Nanobody variants against thioredoxin

The target is thioredoxin: MSFQEPKNLSEFQALINQDKLVIVDFHATWCGPCKLIAPKLKNFAESYTDVVFAKVDVDEVPDVAGEYQVRAMPTIMYFKNGQKLDEVVGANVKSIEDKLKALTA

The starting binder is a nanobody (VHH), numbered sequentially along its chain: QVQLQESGGGLVQAGGSLRLSCAASGYTSSIDLRAWYRQAPGKEREFVAAISKGGSTKYADSVKGRFTISRDNAKNTVYLQMNSLKPEDTAVYYCAAEQIGPYIAVRYWGQGTQVTVSS

All structures and binding outcomes here are computed predictions, not measurements.

Round 1. Predicted binding to thioredoxin deteriorates sharply after A105F, in the binder's CDR3. The alanine fits against target W30 and C31 while its backbone hydrogen-bonds to that of target M73. Phenylalanine keeps that bond and contacts C31 and M73, but loses W30, as do binder E98 and I100. Binder V106 and Y108 now reach target R71. The ring probably needs more room than the site offers and displaces the loop. The starting design remains the parent.

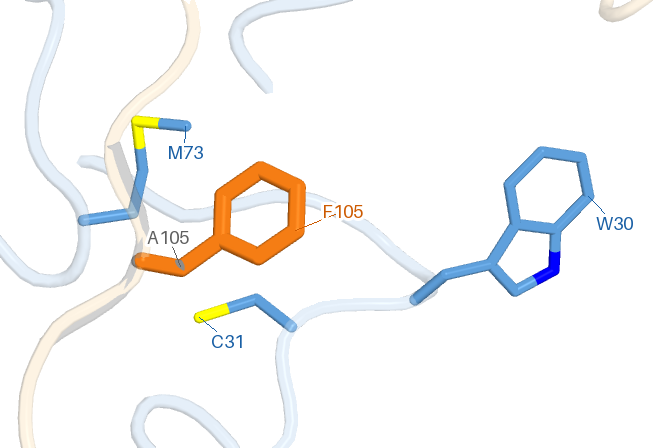
Binder mutation A105F near target W30, C31 and M73, with the old side chain in gray, the new one in orange and target residues in blue. The close-ups each come from a single predicted structure, whose polar contacts are dashed; the text goes by what most predictions agree on, which may be fewer bonds.

Round 2. The R107T variant, set against the parent, is predicted to be a far weaker binder. In CDR3, R107 lies against target W30, forms a salt bridge with target D59 and shares a backbone hydrogen bond with target R71. With threonine, the binder cannot be placed reliably on the target, so there are no new contacts to read. A short, neutral side chain cannot make the salt bridge, which may be part of the cost.

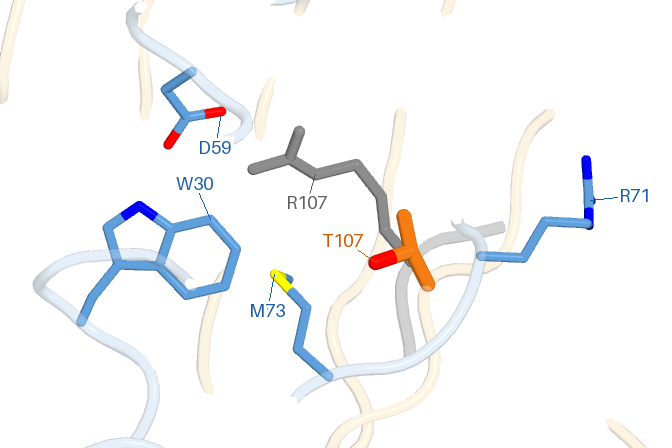
R107T on the binder, with target W30, D59, R71 and M73.

Round 3. With L33S in CDR1, the binder is expected to bind the target much as before. Neither leucine nor serine makes a consistent contact with thioredoxin in this background, which may explain why trading a hydrophobic side chain for a small polar one matters so little. The parent keeps L33.

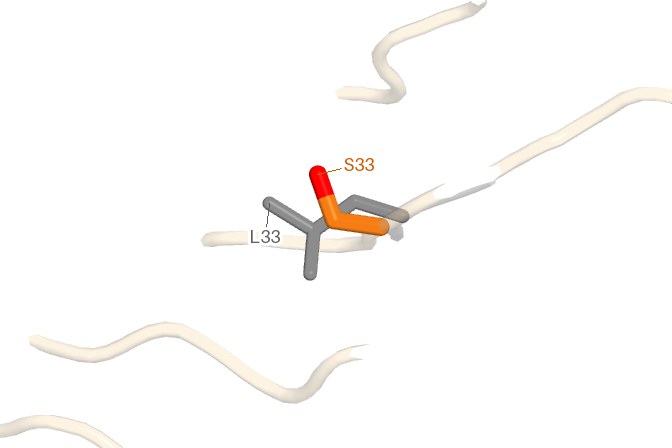
L33S on the binder, with no target residue near enough to draw.

Round 4. For the G101D variant, modelled binding deteriorates. This CDR3 position only grazes target P33, whether it holds glycine or aspartate, but nearby binder I104 loses its contact with target V89. Glycine permits backbone shapes that other residues resist, so the mutation may act by changing the turn of the loop. G101 stays.

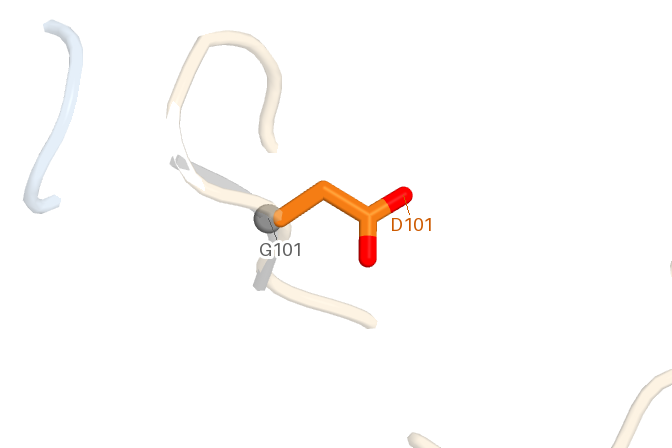
G101D on the binder, with no target residue within drawing distance.

Round 5. The I104Y variant, modelled in complex with the target, appears to be a weaker binder. Isoleucine at this CDR3 position nestles against target A72, V89 and G90. Tyrosine makes only glancing contact with target P33, A72, M73, P74 and G90. This largely nonpolar patch seems to suit a compact aliphatic group better than a long ring with a polar tip. The parent is unchanged.

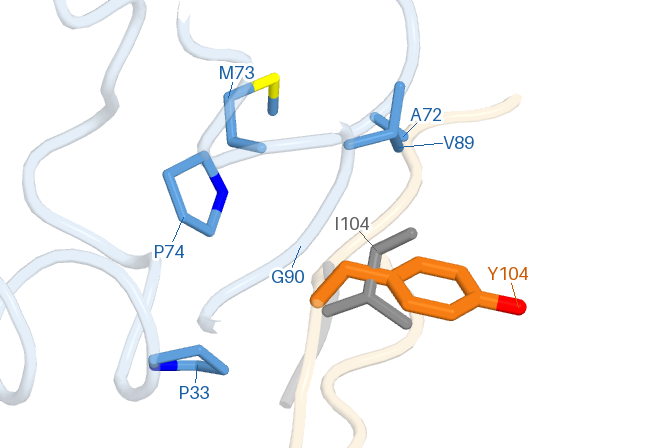
I104Y on the binder, among target P33, A72, M73, P74, V89 and G90.

Round 6. Predicted binding improves after E98H in CDR3. Both side chains contact target W30, and the new contacts appear elsewhere: binder L33 now meets W30, and binder framework residue Y37 hydrogen-bonds to target D59. Replacing a carboxylate with a mostly neutral ring plausibly suits the tryptophan and eases the approach to the acidic D59. The E98H variant becomes the parent.

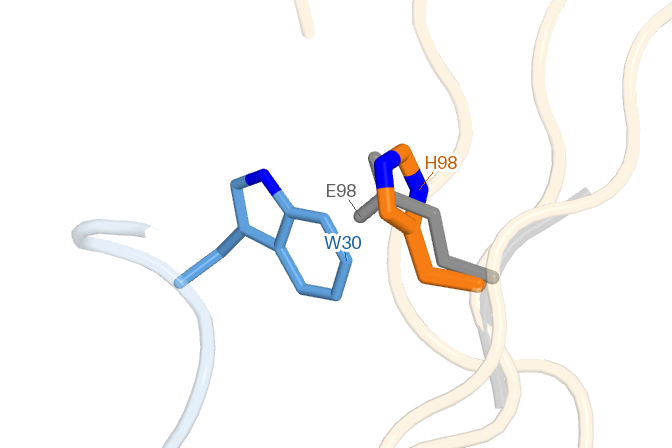
E98H on the binder, beside target W30.

Round 7. The double variant I100L and R107H is predicted to be a far weaker binder than the parent. Both original CDR3 residues touch target W30, and R107 also links to target D59 and R71. The variant has no dependable modelled position on the target. Histidine is shorter than arginine and mostly uncharged, making it a likely contributor, but the two mutations cannot be separated here. Neither is kept.

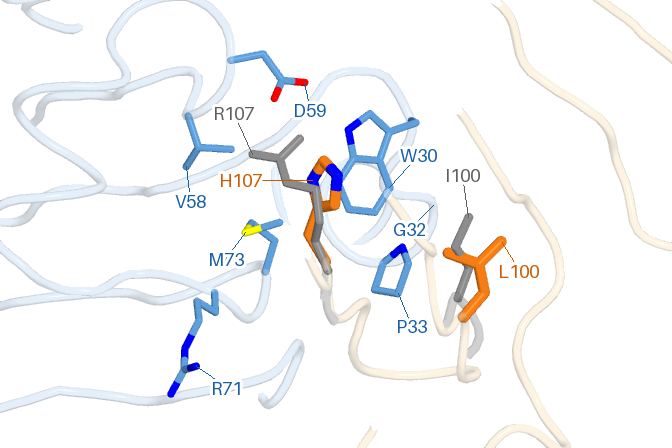
I100L and R107H on the binder, with target residues including W30, P33, D59 and R71.

Round 8. With R107W, the binder is expected to bind the target much less readily. Tryptophan rests against target W30, V58 and M73, but the salt bridge to target D59 and the backbone hydrogen bond to target R71 both disappear. Added hydrophobic contact apparently cannot replace these polar links. The parent keeps R107.

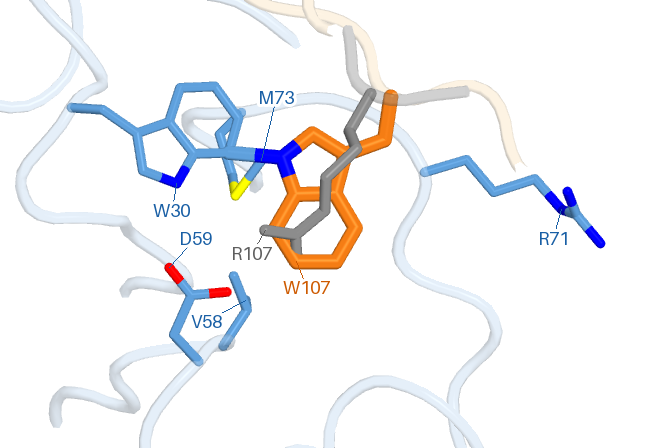
R107W on the binder, facing target W30, V58, D59, R71 and M73.

Round 9. For the variant combining I100F and R107T, computed binding deteriorates greatly. The complex is too uncertain to show what becomes of the contacts with target W30, D59 and R71. R107T alone has the same effect on the earlier parent in round 2, so it could account for this result, and little can be learned about phenylalanine at binder position 100. Both mutations are dropped.

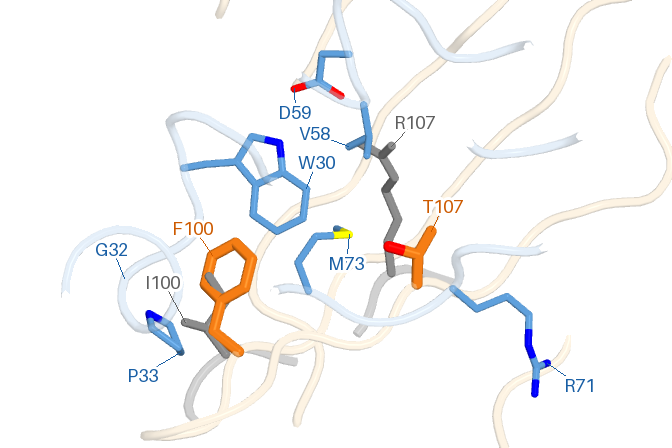
I100F and R107T on the binder, with target residues including W30, P33, D59 and R71.

Round 10. Modelled with thioredoxin, the R107K variant looks like a weaker binder. Lysine preserves the contact with target W30, the salt bridge to target D59 and the backbone bond to target R71. However, binder L33 leaves W30 and binder Y37 loses its hydrogen bond to D59. Binder E44 also moves away from the like-charged target D63, a relief that evidently does not compensate. Charge alone seems insufficient, and arginine's longer reach and flat guanidinium group may help seat its neighbours. R107 stays.

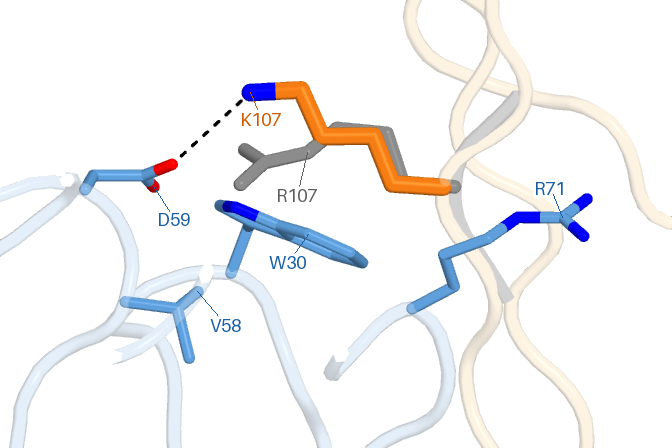
R107K on the binder, near target W30, V58, D59 and R71.

Round 11. Predicted binding deteriorates after I104Y, now made on the parent carrying H98. As in round 5, close contact with target A72, V89 and G90 gives way to light touches on target P33, A72, M73, P74 and G90. The repeat suggests a local mismatch that the change at binder position 98 does not relieve. I104 is retained.

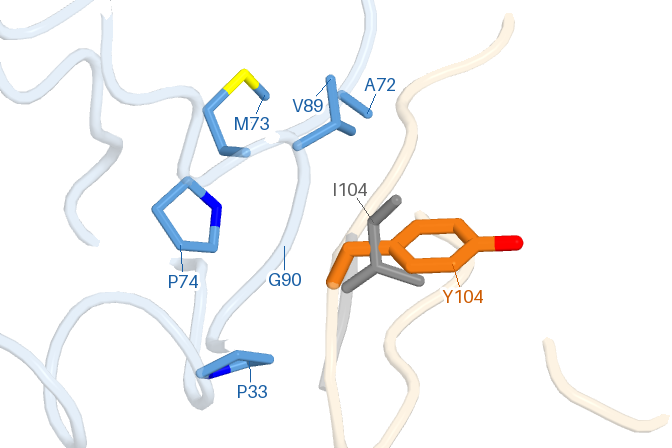
I104Y on the binder, alongside target P33, A72, M73, P74, V89 and G90.

Round 12. The variant with H98F and R107E, set against the parent, is a far weaker binder in the model. F98 still contacts target W30. E107 touches target W30, R71 and M73 and keeps the backbone bond to R71, but puts a negative charge beside target D59 in place of the salt bridge. Binder L33, Y37 and E44 lose the same contacts as in round 10. Charge repulsion is a likely cause, although the effect of F98 is not isolated. Neither mutation is carried forward.

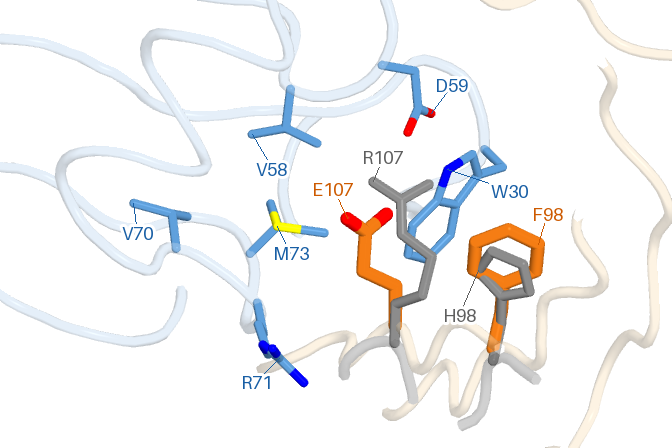
H98F and R107E on the binder, with target residues including W30, D59, R71 and M73.

Round 13. With I104L, the binder is predicted to bind about as well as before. Leucine holds on to target A72 and V89 and gives up close contact with target G90. Read alongside the tyrosine rounds, this suggests that aliphatic character and moderate size matter more here than the exact branching. The parent keeps I104.

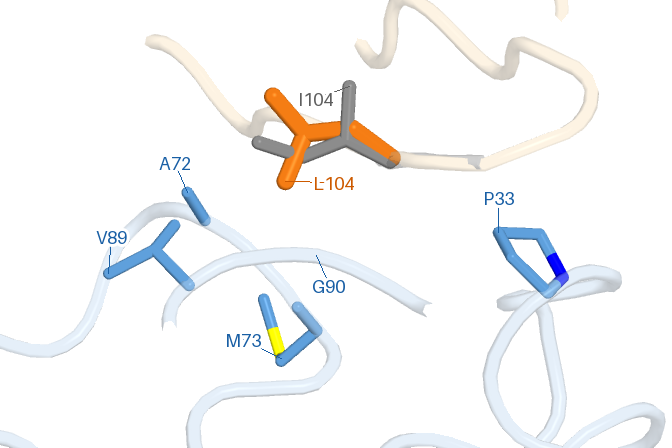
I104L on the binder, next to target P33, A72, M73, V89 and G90.

Round 14. For the L33I variant, predicted binding improves. Leucine at this CDR1 position lies against target W30 in the parent, whereas isoleucine only brushes it, and the hydrogen bond from binder Y37 to target D59 is lost. The contacts do not explain the gain. The variant, carrying I33 and H98, becomes the parent.

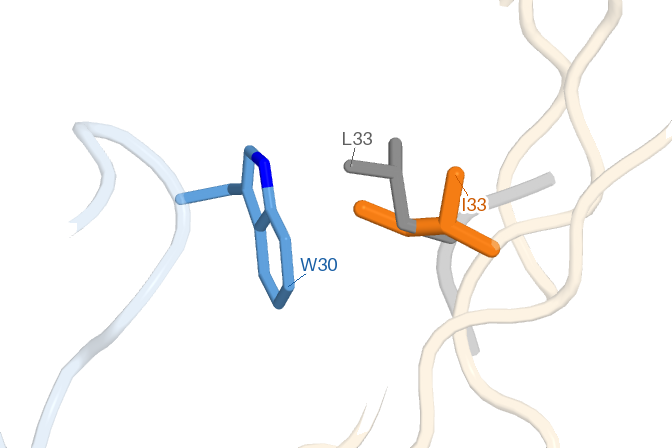
L33I on the binder, near target W30.

Round 15. The variant combining I33F and H98V, modelled in complex with the target, appears to be a stronger binder. F33 turns a marginal touch on target W30 into firm contact, and V98 maintains contact with the same tryptophan, while binder V106 loosens from target A72. A larger aromatic residue and a smaller nonpolar one may share the space around W30 well, though neither can be credited alone. Both enter the parent.

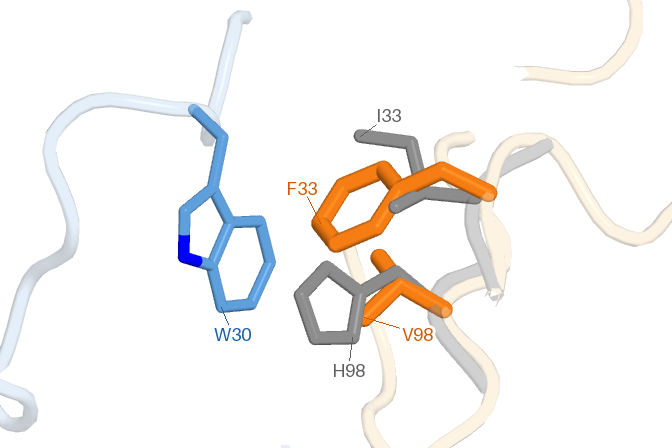
I33F and H98V on the binder, around target W30.

Round 16. Computed binding remains comparable after Y103F in CDR3. Either residue forms a backbone hydrogen bond with target A91. Because that link runs through the main chain, the tyrosine hydroxyl seems dispensable. The parent keeps Y103.

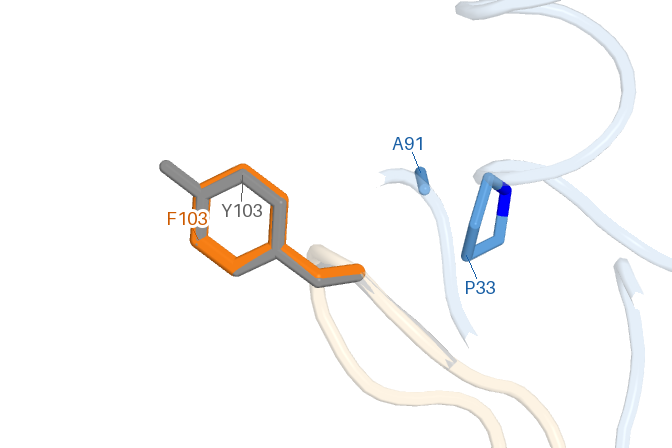
Y103F on the binder, with target P33 and A91.

Round 17. The R107K variant, set against the parent carrying F33 and V98, is predicted to be a far weaker binder. Lysine again keeps the salt bridge to target D59 and the backbone bond to target R71, but this time loses contact with target W30. That loss may explain the larger penalty than in round 10, and it suggests that arginine is valuable for engaging the acid and the aromatic ring together. The parent is unchanged.

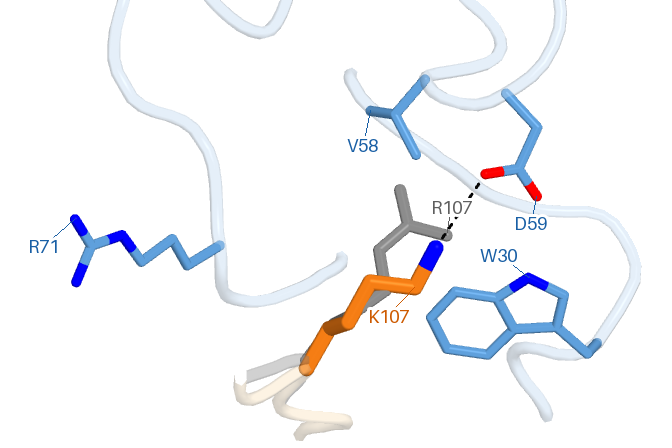
R107K on the binder, beside target W30, V58, D59 and R71.

Round 18. With V98A and V106E in CDR3, the binder is expected to bind the target much less readily. A98 still contacts target W30, and E106, like the valine, only skims target R71 and A72. Binder Y37 even gains close contact and a hydrogen bond with target D59, so the contacts do not account for the drop. Thinner cover for W30 or a charge poorly accommodated at the interface could contribute, but neither mutation is tested alone. Both are dropped.

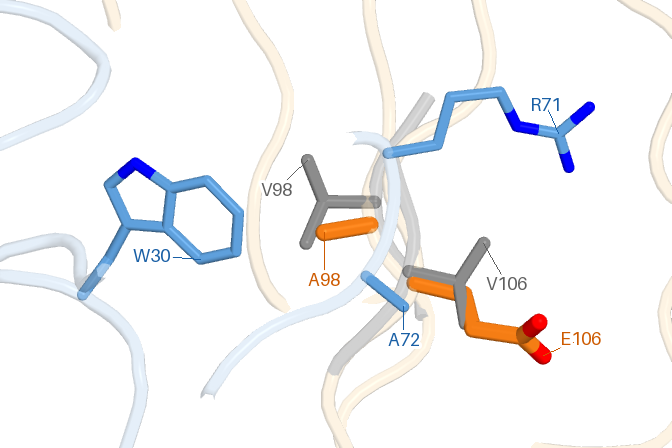
V98A and V106E on the binder, with target W30, R71 and A72.

The best design overall is the parent from round 15. It differs from the start by L33F and E98V and is predicted to bind far better, with a confidently modelled interface.

Its sequence is: QVQLQESGGGLVQAGGSLRLSCAASGYTSSIDFRAWYRQAPGKEREFVAAISKGGSTKYADSVKGRFTISRDNAKNTVYLQMNSLKPEDTAVYYCAAVQIGPYIAVRYWGQGTQVTVSS

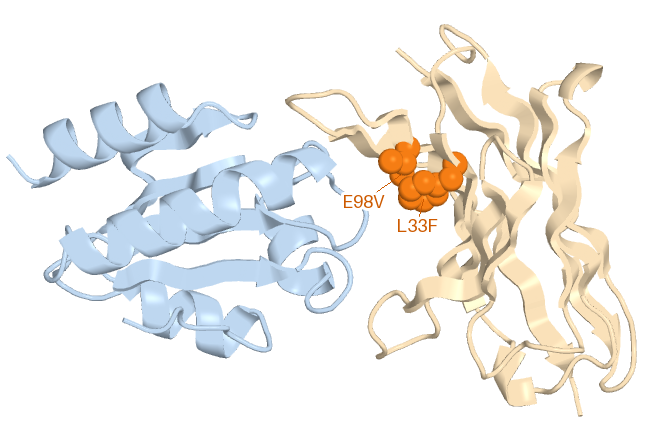
The whole final complex, with the target in pale blue, the binder in pale orange and the side chains that differ from the start as orange spheres.

The predictions favor a binder that surrounds target W30, here with F33 from CDR1 and V98, I100, A105 and R107 from CDR3. An aromatic residue at binder position 33 paired with valine at 98 is the best combination tried. Position 107 calls for arginine, which lies against W30 while pairing with target D59. Every variant that replaces it fares worse, even with lysine. Position 105 prefers small alanine to phenylalanine, and position 104 suits isoleucine or leucine against the patch around target A72.

Backbone hydrogen bonds from binder residues 103, 105 and 107 to target A91, M73 and R71, respectively, align the loop, and either tyrosine or phenylalanine serves at 103. In the framework, binder E44 rests against target P62 despite the nearby negative charge of target D63. A hydrogen bond from binder Y37 to target D59 is no reliable guide to predicted affinity.

The predictions argue against aromatic bulk at binder positions 104 and 105, aspartate in place of G101, the pairing of A98 with E106, and any of the tested substitutes for R107.